Engineer: The target is bacteriohemerythrin from Clostridia: MFEWKDEYSRNIKEIDDQHKNLLKIGSKLHEILKLKKHEDNYDEIMEILHELRDYTRYHFDCEEKLLEEHGYEDIYLHKFQHKFFLKKLENLELEDVDENQISVIMGLLVFVSDWIVEHILKTDGEYVEYLNSKGVY

The starting antibody Fv, numbered sequentially along each chain, is: VH: QVQLKQSGPGLVQPSQSLSITCTVSGFDFTKILIHWVRQSPGKGLEWLGVISARGTTKYNTPFTSRLSINKDNSKSQVFFKMNSLQSNDTAIYYCARQGLYGGRYFMYWGQGTLVTVSA VL: DILLTQSPVILSVSPGERVSFSCRASQSVLTNLHWYQQRTNGSPRLLIKYVNALMDGIPSRFSGSGSGTDFTLSINSVESEDIADYYCQQGTQYPLTFGAGTKLELK

Modelled complex:
Amino acid sequence: MFEWKDEYSRNIKEIDDQHKNLLKIGSKLHEILKLKKHEDNYDEIMEILHELRDYTRYHFDCEEKLLEEHGYEDIYLHKFQHKFFLKKLENLELEDVDENQISVIMGLLVFVSDWIVEHILKTDGEYVEYLNSKGVY
Amino acid sequence: QVQLKQSGPGLVQPSQSLSITCTVSGFDFTKILIHWVRQSPGKGLEWLGVISARGTTKYNTPFTSRLSINKDNSKSQVFFKMNSLQSNDTAIYYCARQGLYGGRYFMYWGQGTLVTVSA
Amino acid sequence: DILLTQSPVILSVSPGERVSFSCRASQSVLTNLHWYQQRTNGSPRLLIKYVNALMDGIPSRFSGSGSGTDFTLSINSVESEDIADYYCQQGTQYPLTFGAGTKLELK
């Protein structure tokens, strides 16, 4: 699930490297669930949640800048989808982590999985052909 | 306005302990992590450890036996203590804040405390 | 531990020239590479997070690029206020590590 696969490549090095970093964050969450689920992981979960929020915003800003610089006409729809993903993550930040550590981990894993399916495989694929035609790799 | 203000003695004799206090203002102290980094002529910038919002610590391996980081939320203070100092511990010691949204980079640094371990 | 190797040790340039600072990691840090400026007697100052994201208040003449193991900080037209030491730092894993720095000086 959180291993890089060649099919995830969107043929744009900067974007692919950012997606690999998101997968690494997902691997950290999976490790907690697999190896440490009977421990108090509050600090580690909070660090990962905050890192995921920070990195998701950074990545979306990079994509939007790249699409704006090259005149991608469907950028508004892309920005709206970005807002939707950030809202999902914000809702997880409202959870009481102390009372719900496993539930929060599962929610974060679902978020990363949804990002892979909806963002990497579907939405980003839509702009790749356009950007490659402009010489962006 | 976020500030990290350091205090503590600058001259230490060999084998003695170093204590530095980092006082944080302008931000919710209970929601940040405070890291300690030192800068020496021989080793440059060297990460020493971190204390989490809840007070849990992680130390760089060479320092685990002699480093202790604690905090007092009511005073917005972090206390850095290192034992058994030697001459190669002469450095500028910094506290640094890891930001609200969690990336492991440091937007805010203390002014630094020059610590000299006399020969 | 992830070793960050910065080169060169010293860059000597004239005002207005473009300069580049290199940072190489001993293993991939993906995009968790950050750049700091340190002026004489000052604390480190975060210039760029995540390879290429300029912090607020940092002049647009600064830019960053790279990924994985090879990273570059660039100043497209050096000004006298840019005289400082520059450090890279990885945030991928503990212990956090810094490069040894590159000193920028004017001829």
């Amino acid at each position: 699930m959180f291993e890089w696969k060649d099919e995830y490549s969107r043929n744009i090095k900067e974007i692919d490297d950012q997606h690999k970093n998101l997968l690494k964050i997902g691997s950290k969450l999976h490790e907690i669930l697999k190896l440490k689920k009977h421990e108090d992981n509050y600090d580690e979960i909070m660090e990962i949640l905050h890192e995921l929020r920070d990195y998701t915003r950074y990545h979306f800003d990079c994509e939007e800048k790249l699409l704006e610089e090259h005149g991608y006409e469907d950028i508004y729809l892309h920005k709206f989808q970005h807002k939707f993903f950030l809202k999902k993550l914000e809702n997880l930040e409202l959870e009481d982590v102390d009372e719900n550590q496993i539930s929060v981990i599962m929610g974060l894993l679902v978020f990363v999985s949804d990002w892979i399916v909806e963002h990497i495989l579907k939405t980003d694929g839509e702009y790749v052909e356009y950007l490659n035609s402009k010489g962006v790799y | 306005q976020v500030q990290l203000k350091q205090s503590g003695p600058g001259l230490v004799q060999p084998s003695q302990s170093l204590s530095i206090t980092c006082t944080v203002s302008g931000f919710d102290f209970t929601k940040i992590l405070i890291h300690w980094v030192r800068q020496s002529p021989g080793k440059g910038l060297e990460w020493l450890g971190v204390i989490s919002a809840r007070g849990t610590t992680k130390y760089n391996t060479p320092f685990t036996s002699r480093l202790s980081i604690n905090k007092d939320n009511s005073k917005s203070q972090v206390f850095f203590k290192m034992n058994s100092l030697q001459s190669n511990d002469t450095a500028i010691y910094y506290c640094a804040r890891q930001g609200l949204y969690g990336g492991r980079y440091f937007m805010y640094w203390g002014q630094g405390t020059l610590v000299t371990v006399s020969a | 531990d992830i070793l960050l190797t910065q080169s060169p040790v010293i860059l000597s340039v004239s005002p207005g020239e473009r300069v580049s600072f290199s940072c190489r990691a001993s293993q991939s840090v993906l995009t968790n590479l950050h750049w700091y400026q340190q002026r004489t007697n000052g604390s480190p100052r975060l210039l760029i997070k995540y390879v290429n994201a300029l912090m607020d208040g940092i002049p647009s003449r600064f830019s960053g690029s790279g990924s994985g193991t090879d990273f570059t900080l660039s100043i497209n037209s050096v000004e006298s206020e840019d005289i400082a030491d520059y450090y890279c730092q990885q945030g991928t894993q503990y212990p956090l590590t810094f490069g040894a720095g590159t000193k920028l000086e004017l001829k």

Analyst: All structures and binding effects here are computed, and would need confirming by experiment.

Engineer: The first design is light T92S in CDR-L3, where Thr92 rests against target Lys24. Would this replacement be expected to disrupt binding?

Analyst: No, predicted binding looks undisturbed. Serine hydrogen bonds to target Lys24, apparently a fair exchange for threonine's packing. The starting design remains the baseline.

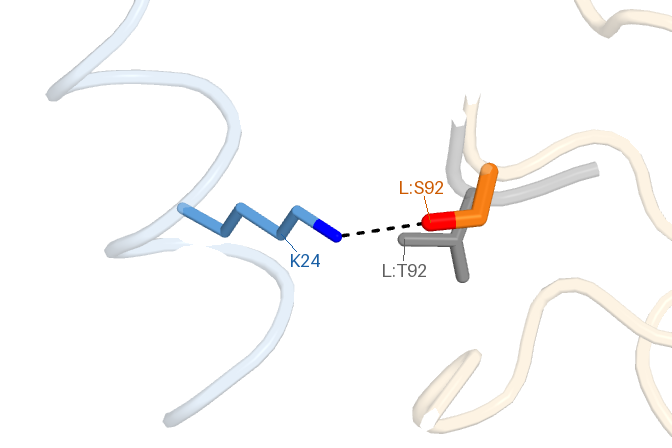
Light T92S is shown beside target Lys24, with the old side chain gray, the new one orange and the target blue. Each close-up shows one of several predicted models, with close polar atoms joined by dashes; the description keeps to bonds found in a majority of the models.

Engineer: Heavy Leu100 in CDR-H3 makes a backbone hydrogen bond to target His50. Is the L100F variant predicted to be a poorer binder than the baseline?

Analyst: No, it is predicted to be about equivalent. Phenylalanine only grazes target His50, which suggests the ring adds little and the original bond is dispensable. Leucine stays.

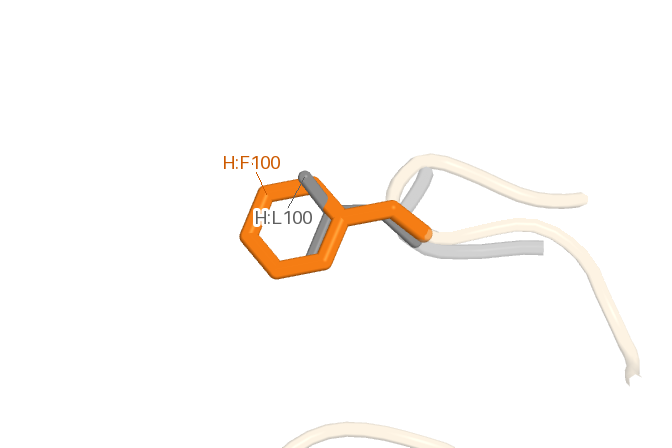
Heavy L100F is shown, with no target residue near enough to draw.

Engineer: Light Asn32 in CDR-L1 hydrogen bonds to target Asn21. Would weaker binding be expected with N32E?

Analyst: Yes, far weaker binding is predicted. Glutamate still bonds to target Asn21 and lies against it, but brings a negative charge near target Glu51. Light Thr92 also loses its contact with target Lys24. Repulsion between the acids probably outweighs the preserved bond, and the baseline keeps asparagine.

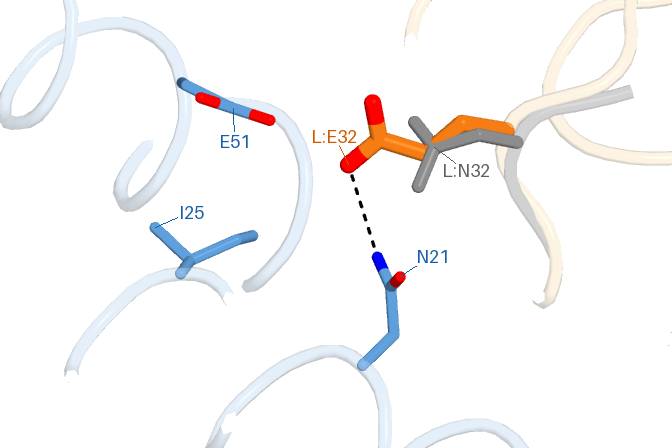
Light N32E is shown with target Asn21, Ile25 and Glu51.

Engineer: Heavy Y101T and G103Y come together in CDR-H3. Tyr101 lies against target Arg53 and Asp54, while Gly103 just brushes that aspartate. Would the pair disrupt modelled binding?

Analyst: Yes, predicted binding is severely disrupted, and both are dropped. No reliable bound arrangement emerges, so the new contacts are unknown. Removing one ring could cost packing, and adding another in place of glycine could crowd the loop, but the effects can't be separated.

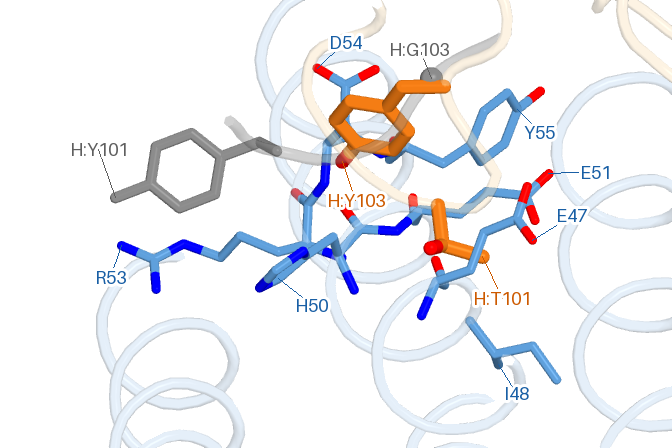
Heavy Y101T and G103Y are overlaid on the baseline pose near target His50, Glu51, Arg53 and Asp54.

Engineer: Heavy Arg54 in CDR-H2 sits against target Tyr42 and Asp43 and forms a salt bridge with target Asp98. Is the R54K variant expected to be a poorer binder?

Analyst: Yes, a far poorer one in the prediction, with no dependable placement on the target. Lysine keeps the positive charge, so charge alone seems insufficient. Arginine's reach and its flat guanidinium group, able to donate several hydrogen bonds, may matter too.

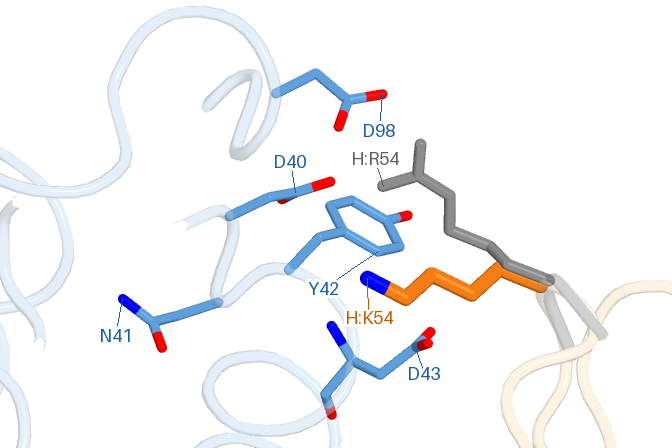
Heavy R54K is overlaid on the baseline pose near target Tyr42, Asp43 and Asp98.

Engineer: Then heavy Arg54 stays, with its packing and salt bridge. Would R54N be expected to bind less well?

Analyst: Yes, much weaker binding is predicted, and it too is discarded. The complex is too uncertain to read contacts from. Asparagine is short and neutral, so it plausibly supplies neither the reach nor the charge for this acidic patch.

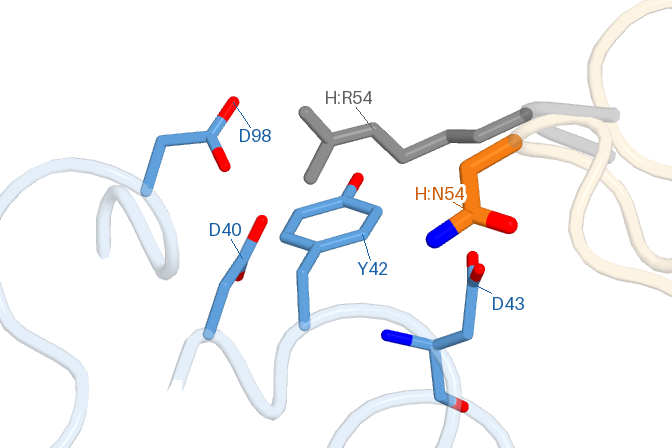
Heavy R54N is overlaid on the baseline pose near target Asp40, Tyr42, Asp43 and Asp98.

Engineer: Light Asn52 in CDR-L2 hydrogen bonds to target Glu14 and Tyr58. Would N52I disrupt predicted binding?

Analyst: Yes, computed binding falls sharply, so asparagine stays. There is no trustworthy pose to inspect, but isoleucine's side chain cannot hydrogen bond, and it may leave those polar target groups facing a greasy surface.

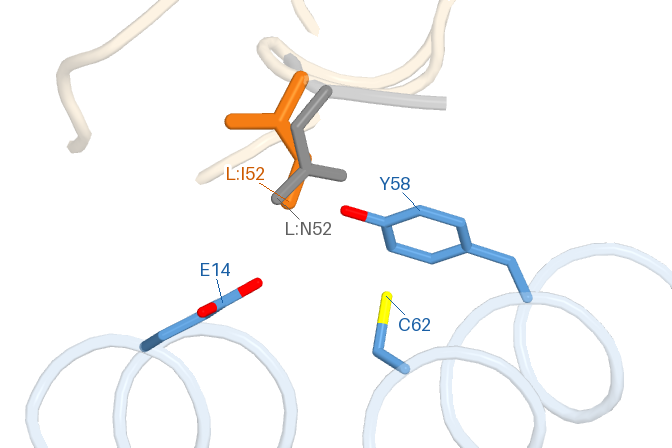
Light N52I is shown with target Glu14, Tyr58 and Cys62.

Engineer: Next are heavy R54Q and Y101F. The arginine contacts target Tyr42, Asp43 and Asp98, and the tyrosine meets target Arg53 and Asp54. Is this design modelled as a poorer binder?

Analyst: Yes, it is predicted to be far poorer, and neither replacement is kept. Its position on the target is unresolved. Losing arginine could be explanation enough, given the lysine and asparagine designs, so this says little about the tyrosine's hydroxyl.

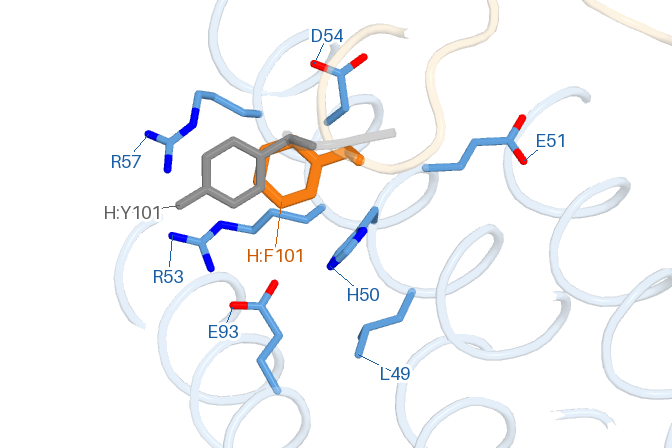
Heavy Y101F is overlaid on the baseline pose near target His50, Arg53, Asp54 and Arg57.

Engineer: Another design pairs heavy T56I in CDR-H2 with light Y50F in CDR-L2. The threonine hydrogen bonds to target Asp43. The tyrosine bonds to target Asp54, nestles against Asp54, Tyr55 and Tyr58, and has a backbone bond to the last. Would weaker binding be expected?

Analyst: Yes, a large loss is predicted, leaving the baseline unchanged. No convincing complex is modelled. Each replacement removes a hydroxyl that bonds to a target aspartate, so either or both could be responsible.

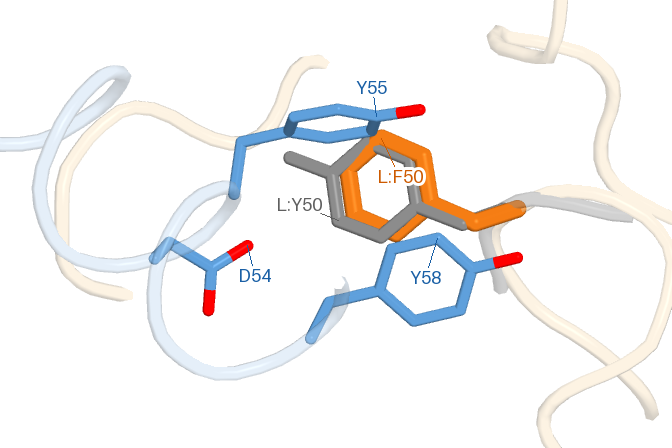
Light Y50F is shown with target Asp54, Tyr55 and Tyr58.

Engineer: Light V29I in CDR-L1 comes with light T92S. Val29 has no stable target contact, and Thr92 leans on target Lys24. Would these be expected to disrupt binding?

Analyst: No, they enhance predicted binding, and this design becomes the baseline. Light Ser92 hydrogen bonds to target Lys24, light Ile29 makes no lasting contact, and light Thr31 stops packing against target Asp17. Since T92S alone changes little, V29I seems to contribute, by itself or with the serine. It might adjust the loop from within, but the contacts don't explain the gain.

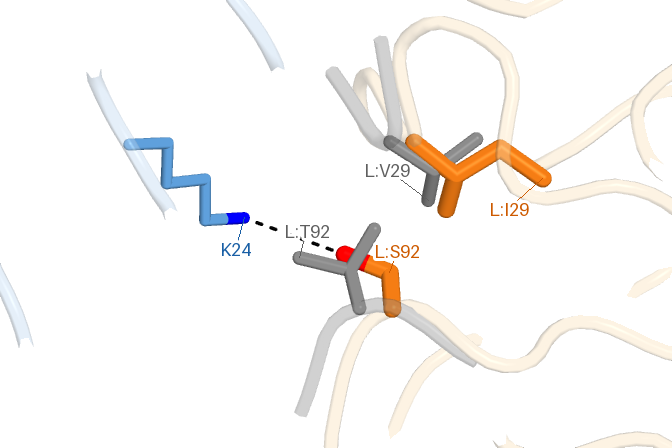
Light V29I and T92S are shown with target Lys24.

Engineer: Heavy Gln98 in CDR-H3 only skims target Glu47. Is the Q98K variant expected to be a poorer binder than this baseline?

Analyst: No, it is predicted to be a better binder, and it is carried forward. The lysine scarcely reaches target His50. Meanwhile heavy Leu100 loses its backbone bond to that histidine, and heavy Arg104 its salt bridge to target Glu51. These contacts don't account for the improvement, though extra positive charge may suit such an acidic surface.

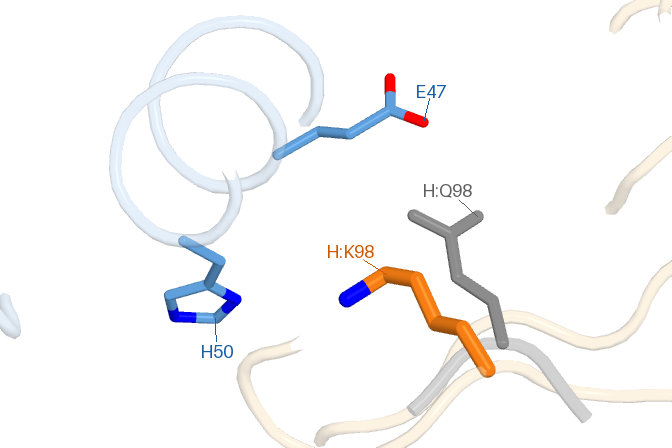
Heavy Q98K is shown with target Glu47 and His50.

Engineer: Heavy Gly103 now makes a backbone hydrogen bond to target Asp54. Would G103H be expected to bind less well?

Analyst: Yes, weaker binding is predicted, so glycine stays. Histidine bonds to and presses against target Asp54, and heavy Lys98 gains a salt bridge to target Glu47, but heavy Tyr101 comes away from target Arg53. A bulky side chain here may distort the loop at a cost the new contacts don't repay.

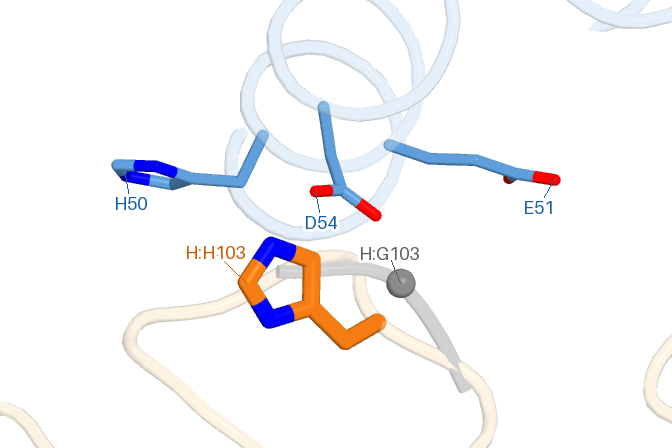
Heavy G103H is shown with target His50, Glu51 and Asp54.

Engineer: Heavy Ser52 in CDR-H2 touches and hydrogen bonds to target Asp43. Would S52Y disrupt predicted binding?

Analyst: No, it enhances modelled binding and joins the baseline. Tyrosine lies across target Asp43 and Glu47 and hydrogen bonds to the latter. Heavy Leu33 now meets that glutamate too, while heavy Gly55 and Thr56 gain backbone bonds to the aspartate. The ring probably fills space that serine cannot and helps seat the whole loop.

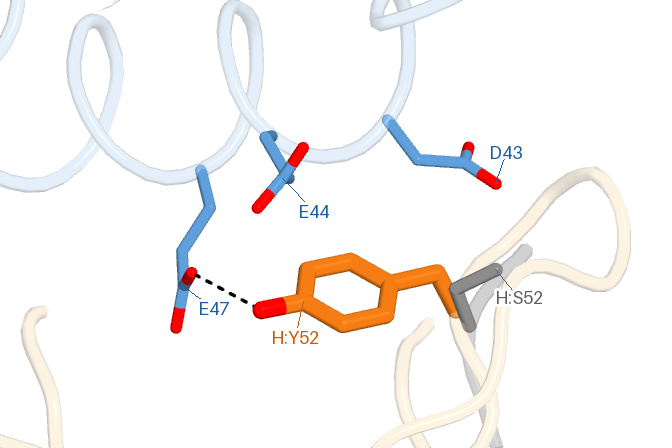
Heavy S52Y is shown with target Asp43, Glu44 and Glu47.

Engineer: Light L30I and T31V are neighbours in CDR-L1. Leu30 covers target Lys20, Asn21 and Lys24, while Thr31 touches and hydrogen bonds to target Tyr55. Is this variant modelled as a poorer binder?

Analyst: No, it is predicted to be roughly equivalent, and the baseline stands. Isoleucine keeps target Asn21 and Lys24, and valine meets target Asn21 and Tyr55 without the hydrogen bond. Heavy Tyr52 gains contact with target Glu44, while heavy Arg54 loses its salt bridge, which in this baseline is to target Asp96. The gains and losses may cancel.

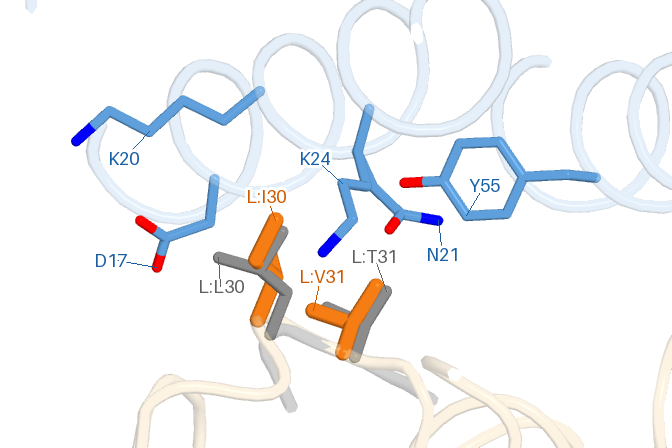
Light L30I and T31V are shown with target Asp17, Lys20, Asn21, Lys24 and Tyr55.

Engineer: Which design is best overall?

Analyst: The one with light V29I and T92S and heavy Q98K and S52Y, predicted to bind far better than the start: VH: QVQLKQSGPGLVQPSQSLSITCTVSGFDFTKILIHWVRQSPGKGLEWLGVIYARGTTKYNTPFTSRLSINKDNSKSQVFFKMNSLQSNDTAIYYCARKGLYGGRYFMYWGQGTLVTVSA VL: DILLTQSPVILSVSPGERVSFSCRASQSILTNLHWYQQRTNGSPRLLIKYVNALMDGIPSRFSGSGSGTDFTLSINSVESEDIADYYCQQGSQYPLTFGAGTKLELK

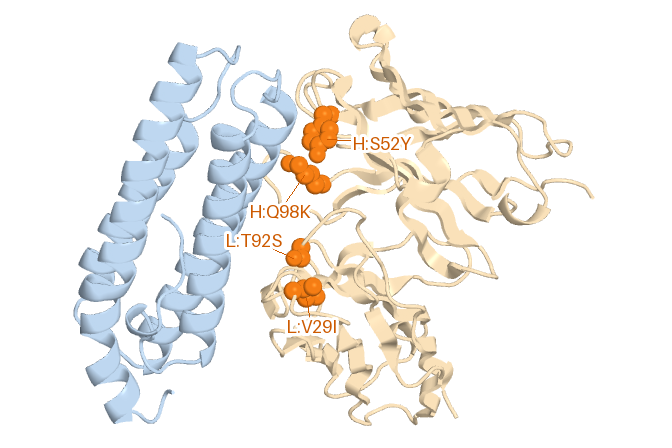
The final complex is shown with the target pale blue, the binder pale orange and the changed side chains as orange spheres.

Engineer: What does this target want from a binder?

Analyst: The predictions favor hydrogen bond donors and positive charges facing its acidic helical surface. On the heavy chain, that means arginine at 54, tyrosine at 52 spanning target Asp43 and Glu47, and lysine at 98. Heavy Thr56 bonds to target Asp43, and heavy Lys58 and Arg104 pair with target Glu44 and Glu47.

Target Asp54 is another hub, held by heavy Gly103 and Tyr105 and light Lys49 and Tyr50, with heavy Tyr101 packing nearby. On the light chain, the predictions favor asparagines at 32 and 52, bonding to target Asn21 and Tyr58, and Ile29 together with Ser92. Heavy 100 and light 30 and 31 appear to tolerate the hydrophobic replacements tried.

The predictions disfavor an acid at light 32, a hydrophobic side chain at light 52, bulk at heavy 103, and replacing heavy Arg54, even with lysine. Removing the hydroxyls of heavy Thr56 and light Tyr50 together is also expected to weaken binding greatly.